# Substitutions in a nanobody against small, acid-soluble spore protein I

The target was small, acid-soluble spore protein I from Bacillaceae: MNFNLRQAVLNNVTGSSQQQLEQTIVDAIQRNEEKMLPGLGVLFEVFWQHAEEQEKQHMLQTLETGLKQ

Starting nanobody (numbered sequentially, not by an antibody scheme): EVQLVESGGRLVRTGGSLRLSCAASGYTYSFPLMGWFRQAPGKEREVVAAINLNGSNKWYADSVKGRFTISRDNAKNTVYLQMNSLKPEDTAVYYCARLSALLFPSDGVDSVWYWGQGTQVTVSS

All structures, and all effects on binding, were computed rather than measured.

1. F104I replaced a CDR3 phenylalanine that lay against target N4, L5 and A8. The substitution was predicted to be neutral, so the starting design remained the baseline. Isoleucine still reached target L5 and A8, suggesting that this patch did not require an aromatic ring.

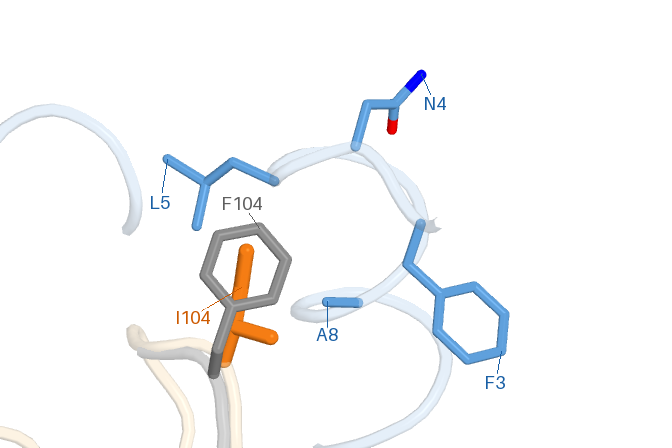
F104I beside target F3, N4, L5 and A8, with the old side chain gray, the new one orange and target residues blue. The close-ups each come from a single predicted structure, whose polar contacts are dashed; a bond that most other predictions lack is treated as absent in the text.

2. Y29Q changed a CDR1 tyrosine touching target Q19, and N52L a CDR2 asparagine that touched target N12 and hydrogen-bonded to the N11 backbone. The pair was predicted to be deleterious and was dropped. No reliable binding geometry emerged. Leucine's side chain cannot form the asparagine's hydrogen bond, but either substitution could have been responsible.

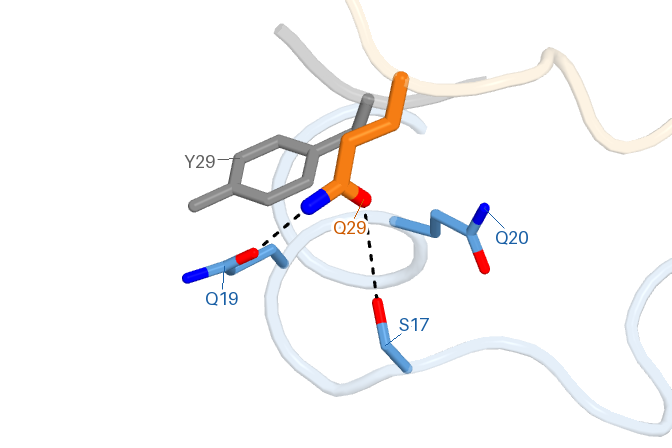
Y29Q with target S17, Q19 and Q20.

3. L103Q and W113L altered CDR3, where the leucine rested on target K35 and M36 and the tryptophan covered target D27, R31 and M36. The prediction was neutral, and the baseline stood. Binder Q103 kept the position's backbone hydrogen bond to target N12 and its K35 contact, while binder L113 reached only target R31. Binder S100 lost target M36, and binder F104 gained target F3, perhaps in compensation.

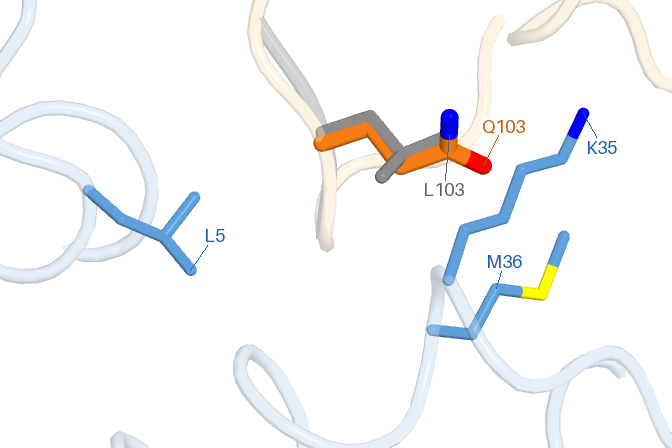
L103Q near target L5, K35 and M36.

4. R98P replaced the CDR3 arginine salt-bridged to target D27, and L103P the leucine contacting target N12, K35 and M36. Predicted to be strongly deleterious, the mutant was discarded. It could not be placed on the target with confidence. Proline lacks both a charge and a backbone NH, so the pair may have removed polar anchors and distorted the loop.

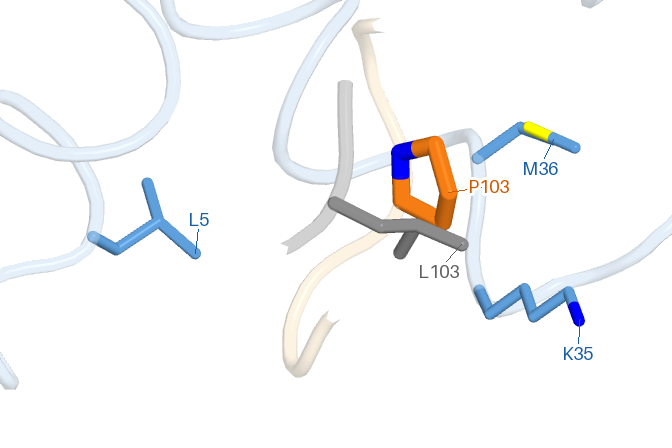
L103P alongside target L5, K35 and M36.

5. N52S shortened the residue contacting target N11 and N12, while W113Q removed the ring over target D27, R31 and M36. Together they were predicted to be neutral and were not kept. Both new side chains only grazed their former partners. New contacts may have offset this: binder L53 met target G15, binder L102 met target M36, and binder D110 gained a backbone hydrogen bond to target R31.

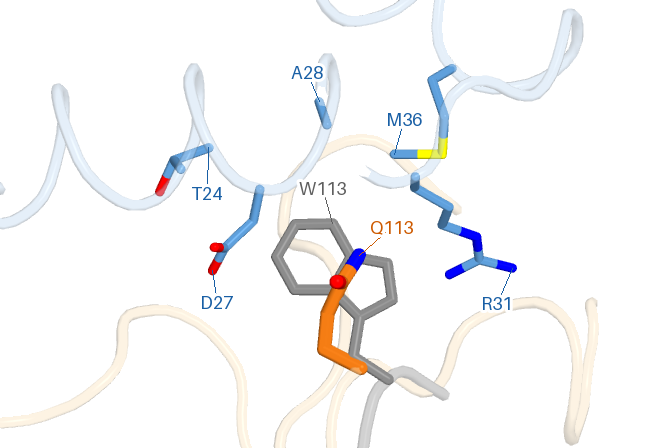
W113Q with target T24, D27, A28, R31 and M36.

6. R98H exchanged the arginine paired with target D27, and L103S the leucine against target K35 and M36. The computed effect was deleterious, leaving the baseline unchanged. Histidine found no stable partner, and serine kept only the backbone hydrogen bond to target N12. The lost salt bridge, the lost nonpolar contact or both probably accounted for the decline.

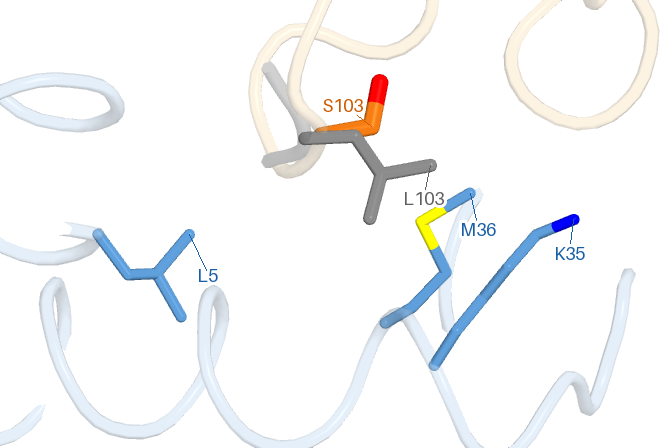
L103S beside target L5, K35 and M36.

7. P32V replaced a CDR1 proline that only skimmed target N12, S16, Q20, Q23 and T24, and F104P replaced the ring on target N4, L5 and A8. This mutant was predicted to be beneficial and became the baseline. Valine settled against target Q20, proline retained target L5 and A8, and binder N57 gained a hydrogen bond to the target N11 backbone. A closer CDR1 fit or a stiffer CDR3 could have helped, though neither substitution was tested alone.

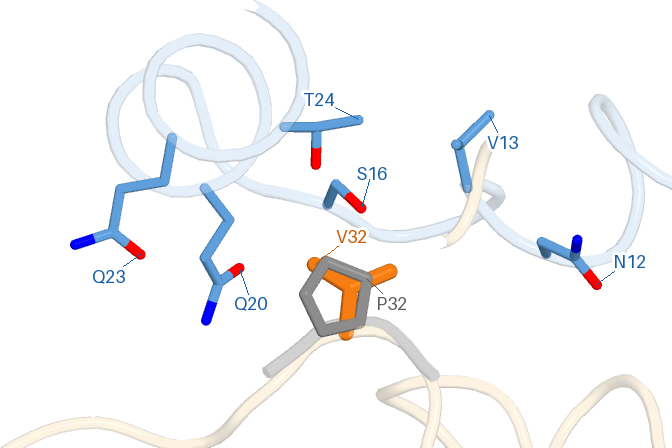
P32V among target N12, V13, S16, Q20, Q23 and T24.

8. S56T added a methyl group to a CDR2 serine that scarcely reached target T14. It was predicted to be neutral and was not carried forward. Threonine made equally little contact, consistent with a position at the edge of the interface.

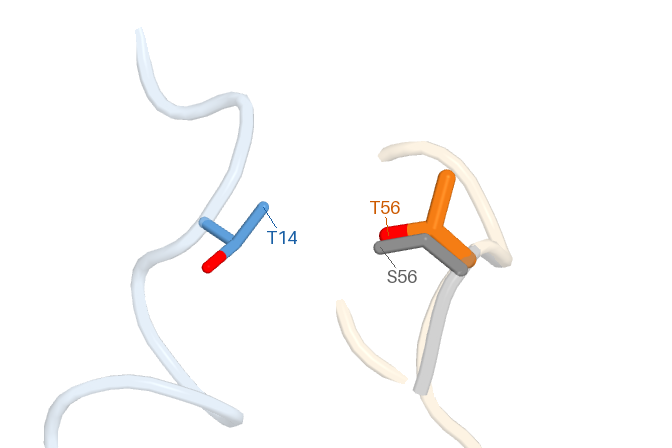
S56T next to target T14.

9. L103H changed only the leucine lying on target K35 and M36. The prediction was strongly deleterious, so leucine stayed. Histidine kept both contacts and the backbone hydrogen bond to target N12, so the contacts did not explain the result. A rigid polar ring may have fitted less well than leucine or the flexible glutamine of mutant 3.

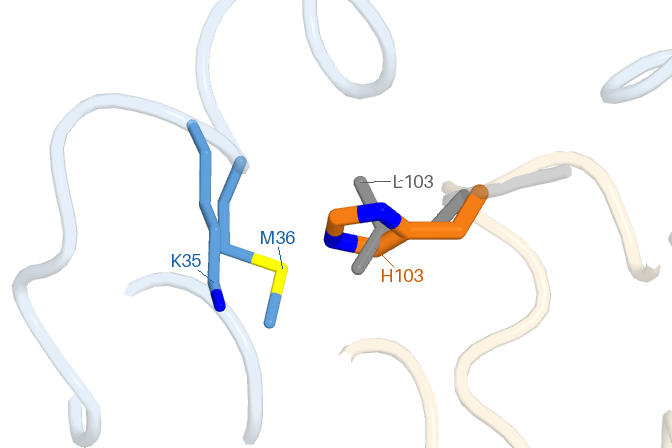
L103H with target K35 and M36.

10. S100G removed a CDR3 side chain touching target M36, and L103R replaced the leucine on target K35 and M36. The combination was predicted to be deleterious and was set aside. Glycine made no lasting contact, whereas arginine kept leucine's partners and added a hydrogen bond to the target K35 backbone. Loop flexibility, or a positive charge beside that lysine, may have outweighed the extra bond.

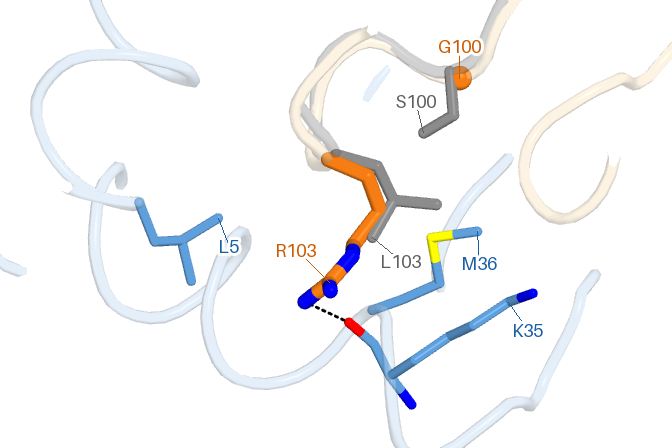
L103R and S100G near target L5, K35 and M36.

11. N52T altered the asparagine bonded to the target N11 backbone, and L103Y the leucine against target K35 and M36. A strongly deleterious effect was predicted, and neither was retained. Threonine touched only target N12, and tyrosine lost target M36. Hydrogen bonds from binder S30 and N57 also disappeared, suggesting a disturbance that spread across the loops.

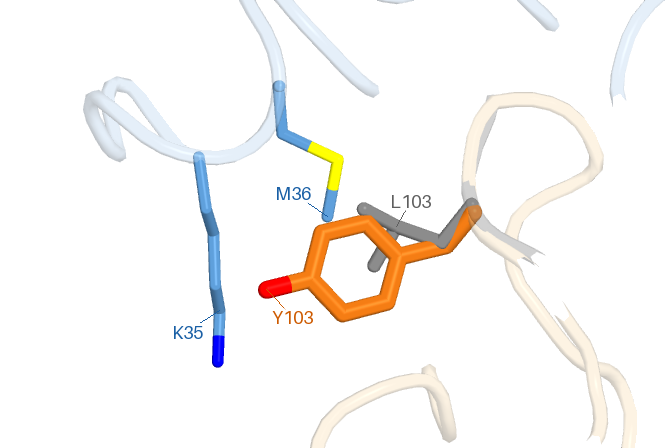
L103Y beside target K35 and M36.

12. Y29K replaced a tyrosine that in this baseline touched and hydrogen-bonded to target Q23, and L53V shortened a CDR2 leucine on target Q20. The pair was predicted to be beneficial, and both entered the baseline. Lysine only brushed target Q19, while valine sat against target G15. The compact valine may have suited that target loop, but the contacts offered no clear explanation.

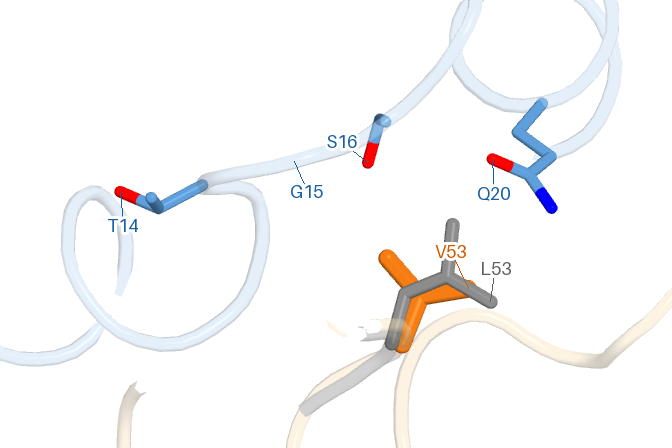
L53V with target T14, G15, S16 and Q20.

13. S56D put a charge on the residue grazing target T14, and L103G removed the side chain on target K35 and M36. This mutant was predicted to be strongly deleterious and was rejected. Aspartate remained peripheral, glycine kept only the backbone bond to target N12, and binder P104 lost target L5 and A8. A loosened CDR3 seemed the likelier cause, although the aspartate could not be excluded.

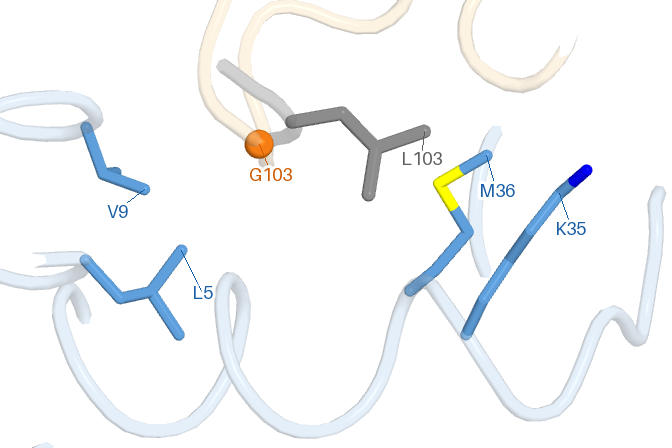
L103G near target L5, V9, K35 and M36.

14. L33S replaced a CDR1 leucine resting against target N12. On its own it was predicted to be strongly deleterious, and the baseline held. Serine hardly reached that asparagine, binder S30 lost its backbone bond to target Q20, and binder W113 lost target A28 and M36. The leucine's bulk probably helped seat both CDR1 and CDR3.

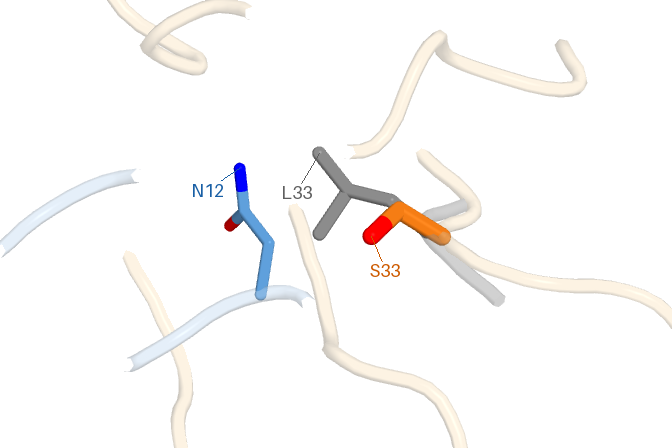
L33S next to target N12.

15. A101P changed a CDR3 alanine whose backbone hydrogen-bonded to target N12. The substitution was predicted to be beneficial and joined the baseline. Proline preserved the bond and reached target T24, while binder L102, P104 and W113 gained target M36, F3 and T24, respectively. The ring probably filled a small space while holding the loop in a favorable shape.

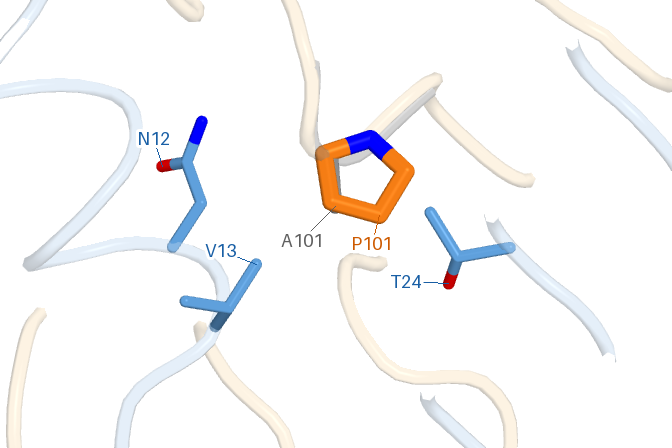
A101P with target N12, V13 and T24.

16. L33G removed the leucine on target N12, and P104E replaced the proline now touching target F3. The predicted outcome was strongly deleterious, and both were dropped. No dependable model of the complex resulted. Losing the leucine echoed mutant 14, and a carboxylate beside a nonpolar target patch may have added to the cost.

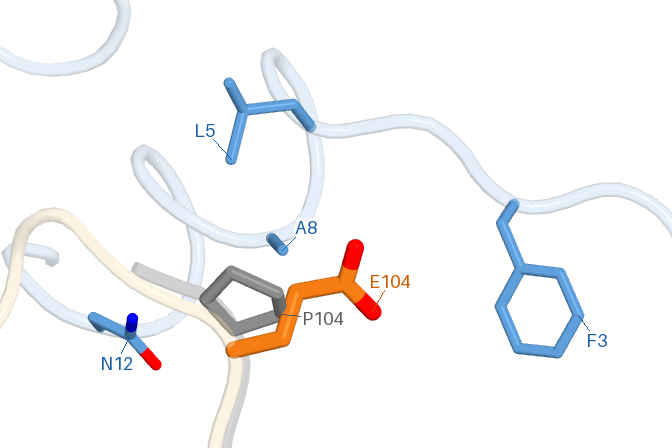
P104E alongside target F3, L5, A8 and N12.

17. V53L restored leucine where valine met target G15, and W113L shrank the residue now spanning target T24, D27, A28, R31 and M36. The mutant was predicted to be deleterious and was not adopted. Binder L53 made only glancing contacts, L113 kept just target R31, and binder S100, L102 and L103 all lost target M36. Since W113L had been tolerated in mutant 3, either the reversion was costly or the tryptophan mattered more in this baseline.

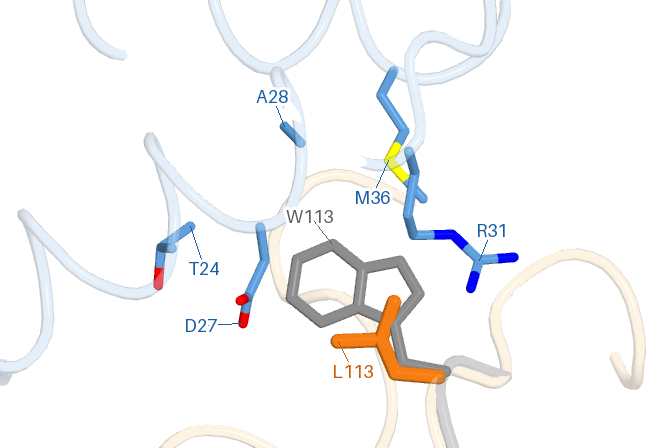
W113L with target T24, D27, A28, R31 and M36.

18. P101H replaced the proline that touched target T24 and bonded through its backbone to target N12. It was predicted to be strongly deleterious, so proline remained. Histidine kept these interactions, added contact with target N12 and V13, and hydrogen-bonded to target T24. However, binder S30 lost its bond to target Q20, and binder W113 lost target T24 and A28, suggesting that the larger ring wedged the surfaces apart.

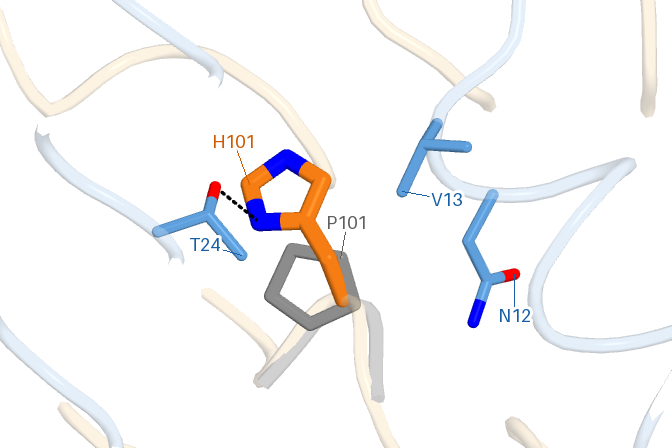
P101H beside target N12, V13 and T24.

The best design was mutant 15, which carried Y29K, P32V, L53V, A101P and F104P. Its interface was modelled with confidence, and it was predicted to bind far better than the starting nanobody.

Final sequence: EVQLVESGGRLVRTGGSLRLSCAASGYTKSFVLMGWFRQAPGKEREVVAAINVNGSNKWYADSVKGRFTISRDNAKNTVYLQMNSLKPEDTAVYYCARLSPLLPPSDGVDSVWYWGQGTQVTVSS

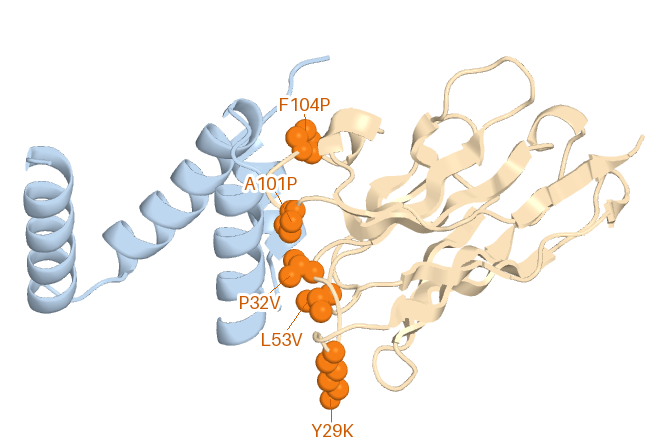
The final complex, with the target pale blue, the binder pale orange and side chains that differ from the start as orange spheres.

The predictions favored a largely nonpolar CDR3 laid across the target's helices. Binder L102, never varied, contacted target T24, M36, G39, L40 and L43. Beside it, proline was preferred at binder position 101, against target T24, and leucine suited position 103, against target K35 and M36. Binder W113 covered a broad patch, although smaller residues were tolerated there in early pairs. Binder position 104 accepted several nonpolar side chains, and both mutants that removed the salt bridge from binder R98 to target D27 fared worse, each alongside a second substitution.

Around target N11, N12 and Q20, the favored binder kept leucine's bulk at 33, compact valines at 32 and 53 (each introduced in a pair), and hydrogen bonds from N52, N57 and the backbones of 30, 101 and 103. The predictions argued against small residues at binder position 33 and histidine at 101 or 103. Every mutant that replaced binder L103 fared worse except the one with glutamine. Extra local contacts brought no predicted benefit when they came with a poorer fit across the rest of the interface.